# Mutating a minibinder against a homing endonuclease

The target was a homing endonuclease from Glomeraceae.

Target sequence: MTRTYPCLTLLHSIWYLNGSKVIPASIFEDLTPVALALWAQGDGTKRNRGFTFNTQCFTLQQAVLLLNVLHIKFGLDCTIYYDRGKPLVHVRSNSMSTFRAIVYPYFHPSMLYKLQ

Starting binder: MSEIEKRGYRRLEEALKKLEKKYGKDPELEEELILQFDYLILFMEKANLKDEKEVDKHFDFAKKYVIN

This is the structural model for those sequences.
């Protein structure tokens, strides 16, 4: 019995395995533009400069791994931003045009305010 | 062995030496550094990344956050 659609299965693989956020080894393939857009809508925050993914449940090493996927696969210039001692992955302002171009086709209209 | 693998293992060896010099022997931290470099090698090979300076930047960035 299949309980998920392809998109929901990808999210489950990335974020909710075993009731915790565990980054699987296949993240490079699984983090498609659709998955990135879903992640940004669900866990992302527009900043005055750039965009931040809320990765507080991950260790620094895991956050860096996610940052590496964003940089290598999508060409996004990211850094680690600390909020209350927890590492967050931040897309720098110089990459926002690239980021918007990748995710915009898959954003719900009500969420477009996050990409401004 | 690919060029990315050769560069990655060379840089990993250098990073492991710096890790031991700074913190002493720490098998858990060594395992984390090895894991990060293994993933980086895999990702850059999957992306067919050819630019050696870009390859080096990725290893330097990961080293900075793991050792620091």
């Amino acid at each position: 019995m299949t309980r998920t659609y392809p998109c929901l299965t990808l999210l489950h693989s990335i974020w909710y395995l075993n009731g915790s956020k565990v980054i699987p080894a296949s993240i490079f393939e699984d983090l498609t533009p659709v998955a990135l857009a879903l992640w940004a809508q669900g866990d992302g925050t527009k900043r005055n400069r750039g965009f931040t993914f809320n990765t507080q449940c991950f260790t620094l090493q895991q956050a860096v791994l996610l940052l590496n996927v964003l940089h290598i696969k999508f060409g996004l210039d990211c850094t680690i931003y600390y909020d209350r001692g927890k590492p967050l992955v931040h897309v720098r302002s110089n990459s926002m045009s690239t980021f918007r171009a990748i995710v915009y086709p898959y954003f719900h209209p009500s969420m477009l305010y996050k990409l401004q | 062995m690919s060029e990315i693998e050769k560069r990655g293992y060379r840089r990993l060896e250098e990073a492991l030496k710096k890790l031991e010099k700074k913190y002493g022997k720490d098998p858990e931290l060594e395992e984390e550094l090895i894991l990060q470099f293994d993933y980086l090698i895999l990702f850059m090979e999957k992306a067919n990344l050819k630019d050696e300076k870009e390859v080096d930047k990725h290893f330097d960035f990961a080293k900075k956050y793991v050792i620091n």

All structures and binding effects here are computed predictions, and experiments might show something different.

## Trial 1: L40S/A47N

The modelled interface after L40S/A47N was less stable than that of the starting binder, the first template. On binder helix 2, L40 had rested against target N68, while A47 grazed target F28 and I72. The variant could not be placed reliably. Polar side chains may suit this largely greasy patch poorly, though neither mutation was tested alone.

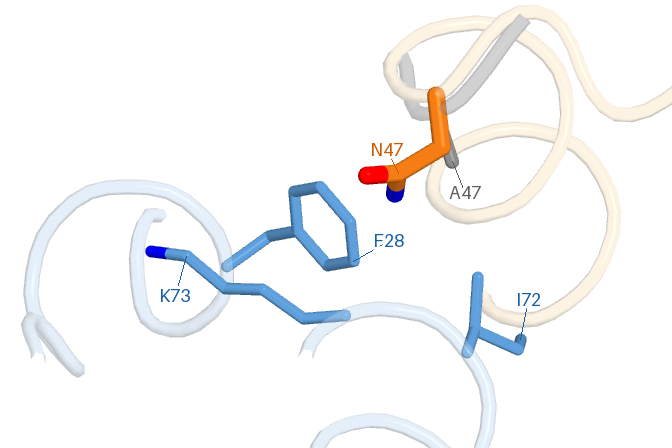
A47N overlaid on the template's pose near target F28, I72 and K73, with the old side chain gray, the new one orange and target residues blue. In every panel, a dashed line is a polar contact in that particular model; some don't hold up in repeat predictions, and the text doesn't count them.

## Trial 2: L35F/H58L

Set against the template, L35F/H58L showed far superior predicted binding. On binder helix 2, L35 had made no lasting contact, whereas F35 reached target I23, Q61 and L65, plausibly because its ring spans a wider gap. On helix 3, L58 still lay against target H71 and I72 but lacked histidine's hydrogen bond to H71. Binder E54 now bonded to that residue, K57 leaned against it, and E32 gained a hydrogen bond to target Q61.

This trial alone could not divide the credit. Both mutations entered the template.

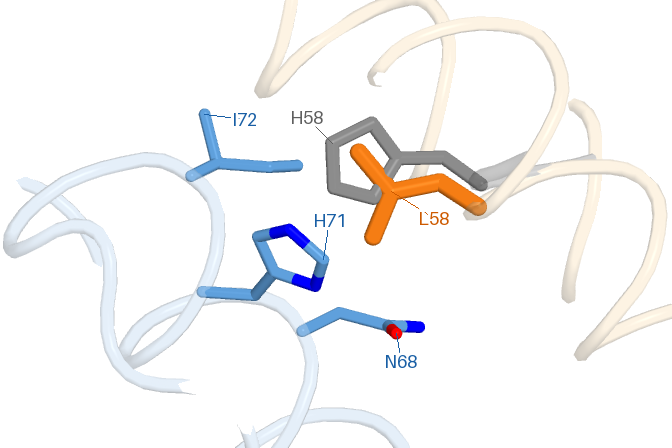
H58L beside target N68, H71 and I72.

## Trial 3: M44Y

The M44Y variant was predicted to bind much less strongly. M44, on binder helix 2, had only brushed target I72, and with tyrosine no dependable binding arrangement emerged. A rigid ring may fit worse than flexible methionine, but so light a contact hardly explains the size of the loss.

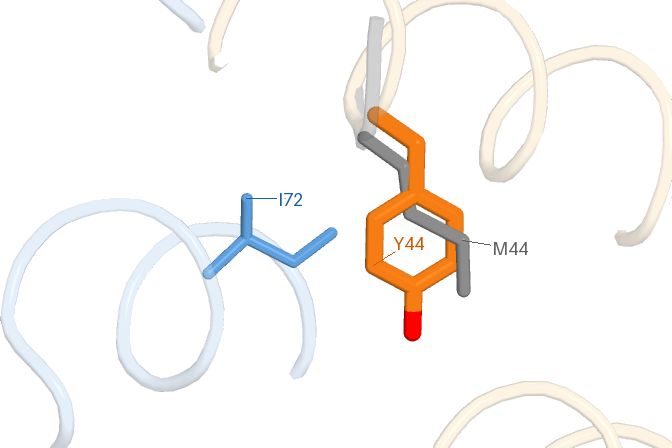
M44Y next to target I72.

## Trial 4: Q36D

Q36D appeared to leave computed affinity far lower. The glutamine on binder helix 2 had skimmed target Q61, V64 and N68, and the variant's position on the target was uncertain. Aspartate is shorter, charged and less comfortable in a helix, any of which could have mattered.

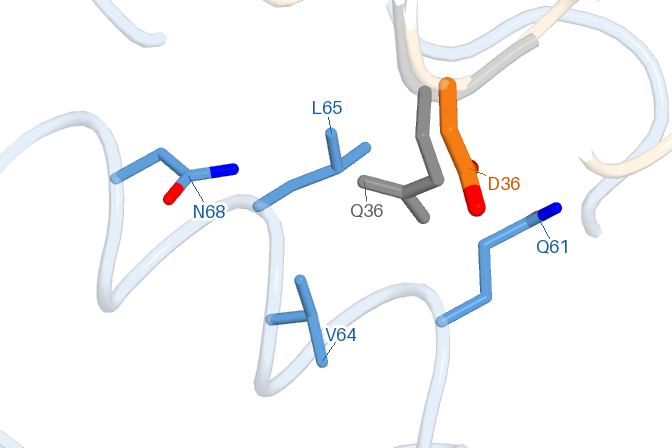
Q36D superimposed on the template's pose, with target Q61, V64, L65 and N68.

## Trial 5: F35I

For F35I, the expected strength of binding shrank sharply. Isoleucine kept none of the ring's steady contacts with target I23, Q61 and L65, and a new hydrogen bond from binder Q36 to the backbone of target Q61 did not compensate. Being hydrophobic was apparently insufficient without phenylalanine's reach or flat face.

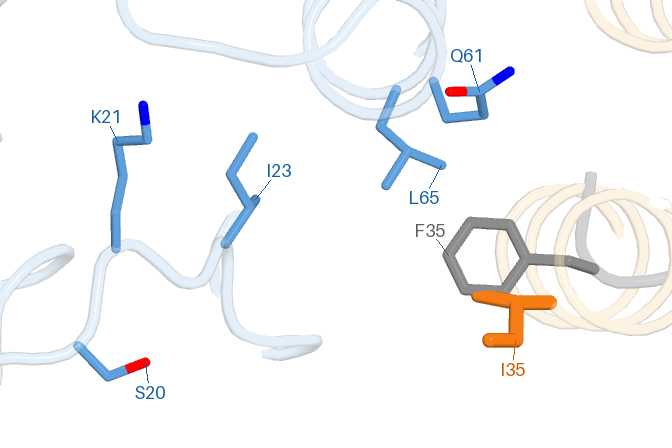
F35I among target S20, K21, I23, Q61 and L65.

## Trial 6: L40Y/E54Q

With L40Y/E54Q, the complex was predicted to form far less readily. Binder L40 had sat against target N68, and binder E54 had hydrogen-bonded to target H71. The variant yielded no trustworthy structure of the complex. Tyrosine may have crowded the interface, or neutral glutamine may have partnered the histidine less well.

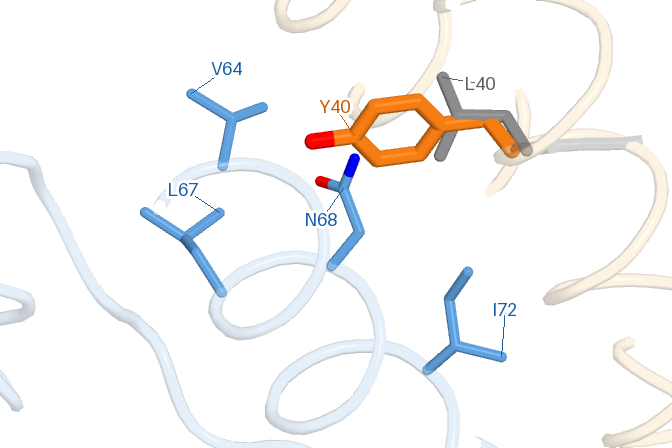
L40Y placed on the template's pose near target V64, L67, N68 and I72.

## Trial 7: L58Y/Y65R

After L58Y/Y65R, both on binder helix 3, the computed interface was less stable. Y58 retained contact with target H71 and I72, but binder E54 and K57 lost their hold on H71. R65 touched target V64 alone, where tyrosine had also covered L60. Either extra bulk at 58 or reduced hydrophobic cover at 65 could have been responsible.

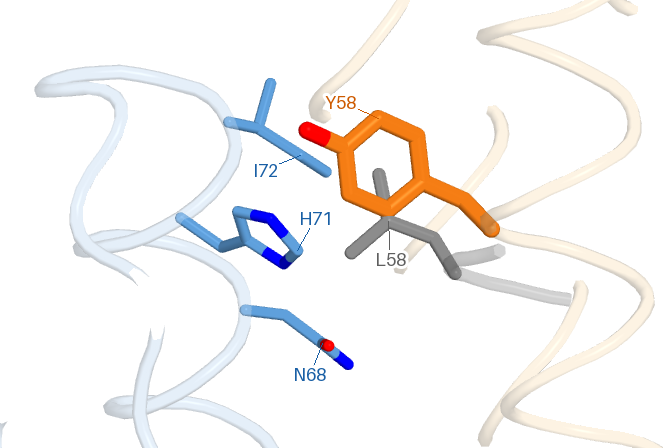
L58Y alongside target N68, H71 and I72.

## Trial 8: L58G

Compared with the template, L58G had far superior modelled binding. Leucine had pressed against target H71 and I72, while glycine scarcely reached H71. The gains came elsewhere: binder F43, M44 and F61 picked up contacts with target N68, I72 and V64, respectively.

Glycine usually destabilizes a helix, but removing this side chain may have let its neighbors settle against the target. L58G joined F35 in the template.

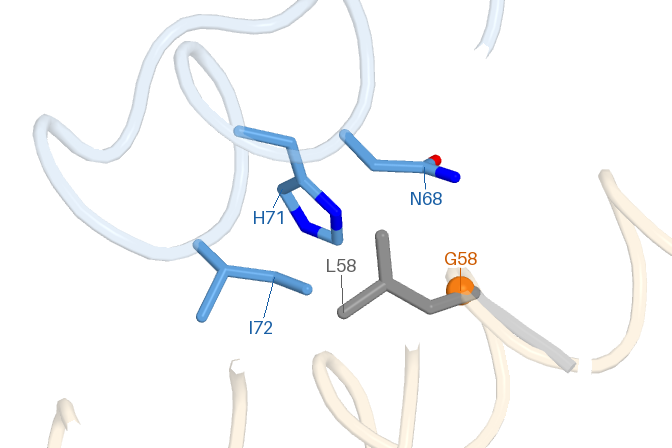
L58G facing target N68, H71 and I72.

## Trial 9: F61R

The F61R variant was expected to bind much more weakly. On binder helix 3, F61 had covered target V64 and L67. Arginine kept L67 and hydrogen-bonded to target H71 but gave up V64, while binder Y65 lost target L60. The new polar bond was probably poor payment for the lost hydrophobic packing.

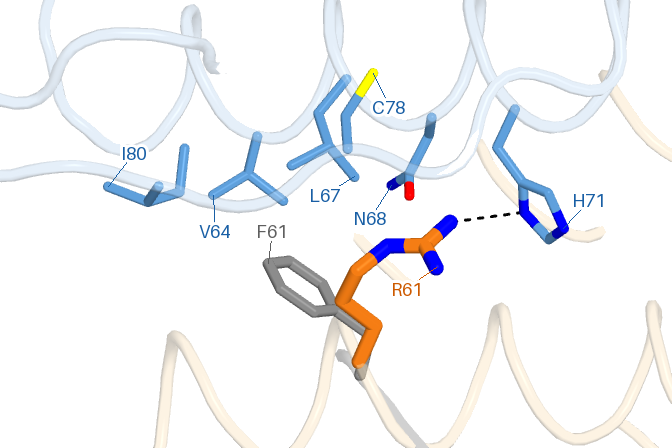
F61R with target residues including V64, L67, N68 and H71.

## Trial 10: Q36Y

Q36Y seemed to leave predicted affinity much lower. Binder Q36 had made only glancing contact with target Q61, V64, L65 and N68, and the tyrosine variant found no convincing placement. Light contact need not mean there is room for an aromatic ring.

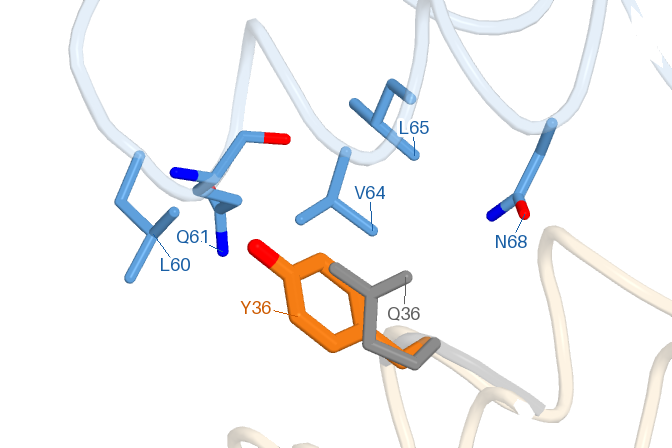
Q36Y overlaid on the template's pose amid target L60, Q61, V64, L65 and N68.

## Trial 11: Y39Q/L40V

For Y39Q/L40V, computed binding strength fell steeply. On binder helix 2, Y39 had bridged target P24 and L65, whereas glutamine reached only L65. V40 still met target N68, as leucine had. Losing the ring's broad surface may have hurt, but its effect could not be separated from the valine's.

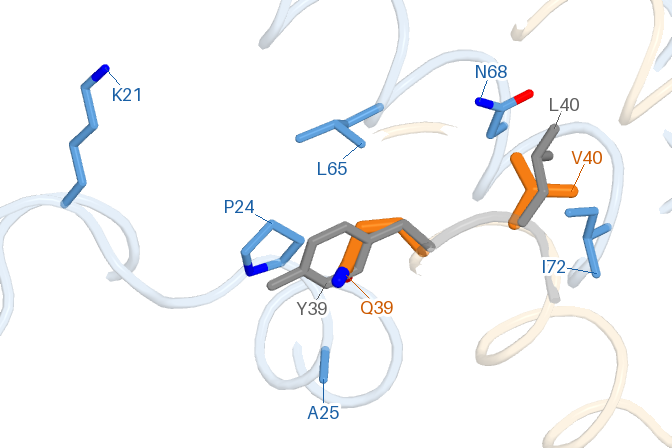
Y39Q/L40V near target residues including P24, A25, L65 and N68.

## Trial 12: F35L

When the binder underwent F35L, its complex was expected to form much less readily. Restoring the original leucine removed this position's packing against target Q61 and L65, and binder F43 and F61 lost target N68 and V64, respectively. This reversal isolated the value of F35, at least alongside G58, and echoed the isoleucine result.

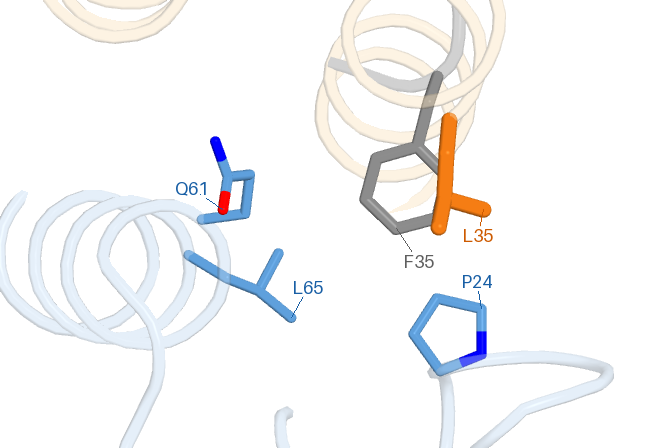
F35L beside target P24, Q61 and L65.

## Trial 13: Y65T

The predicted interface after Y65T was far less stable. Near the end of binder helix 3, Y65 had lain across target L60 and V64. No reliable complex emerged with threonine, which may be too short to cover that hydrophobic pair.

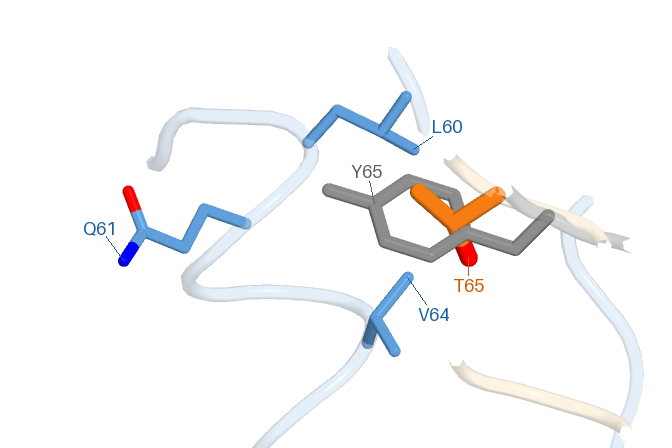
Y65T next to target L60, Q61 and V64.

## Trial 14: L40I/M44Y

Weighed against the template, L40I/M44Y showed far inferior computed binding. Binder positions 40 and 44 kept their respective target partners, N68 and I72, although binder F61 lost target V64. M44Y had already fared badly alone on an earlier template, so isoleucine's share remained unclear.

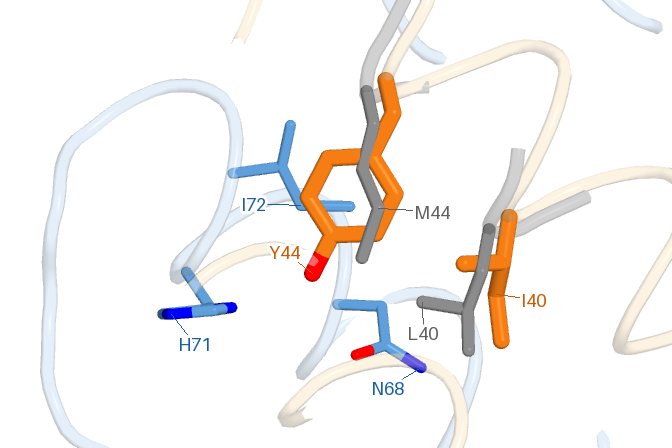
L40I/M44Y opposite target N68, H71 and I72.

## Trial 15: Q36D/F61R

The Q36D/F61R variant was modelled as binding far less strongly. Binder D36 hydrogen-bonded to target Q61, which glutamine had merely brushed. Binder R61 traded packing against target V64 and L67 for hydrogen bonds to N68 and H71. Meanwhile, binder E32 lost its bond to target Q61, and binder F43 lost target N68 and I72. Each mutation had been harmful alone, and their new polar contacts did not rescue the pair.

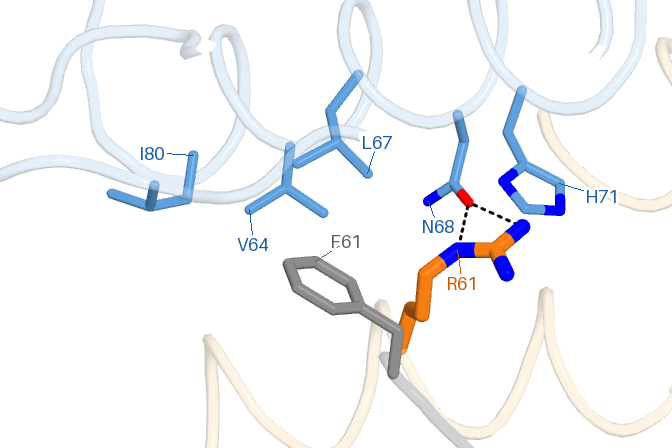
F61R among target V64, L67, N68, H71 and I80.

## Trial 16: L40V

L40V appeared to leave expected affinity far lower. Valine touched target N68 just as leucine had, and binder F35 even regained target I23, so the contacts do not explain the drop. Valine's shorter reach or weaker helix preference might. The result also meant that the loss in trial 11 could not be pinned on Y39Q.

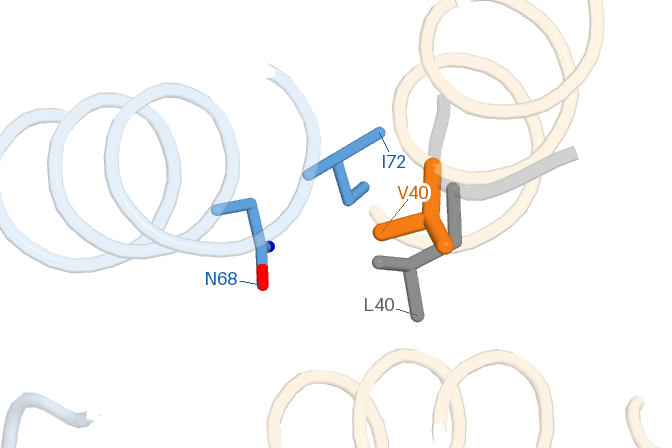
L40V near target N68 and I72.

## The final design: L35F/H58G

The best design came from trial 8 and carried L35F/H58G relative to the start. Its predicted binding was far better than the starting binder's, and its interface was modelled with confidence.

Final binder: MSEIEKRGYRRLEEALKKLEKKYGKDPELEEELIFQFDYLILFMEKANLKDEKEVDKGFDFAKKYVIN

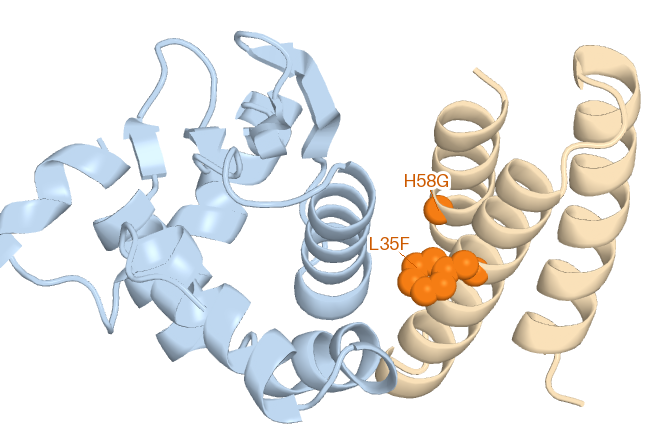
The whole final complex, with the target pale blue, the binder pale orange and the L35F/H58G changes as orange spheres.

## What this target wants from a binder

The predictions favor hydrophobic and aromatic side chains from binder helices 2 and 3, laid along the target's helical surface from L60 to I72. On helix 2, they favor phenylalanine at 35 against target Q61 and L65, leucine at 40 against target N68, and flexible methionine at 44 against target I72. On helix 3, they favor the rings of F61, over target V64 and L67, and Y65, over target L60 and V64. At binder position 58, glycine was preferred to leucine, and at 36, glutamine beat both aspartate and tyrosine.

Other binder residues carried contacts but were never mutated alone. Y39 covered target P24 and L65, L42 met target A25, and F43 nestled among target I27, F28, N68, V69 and I72. Polar links ran from binder E32 to target Q61 and from binder E54 to target H71, with a salt bridge between binder K46 and target E29.

The predictions disfavor leucine or isoleucine at binder position 35, valine at 40, tyrosine at 44, arginine at 61 and threonine at 65. More broadly, they argue against trading aromatic packing for hydrogen bonds, and against assuming that a residue in light contact is free to change.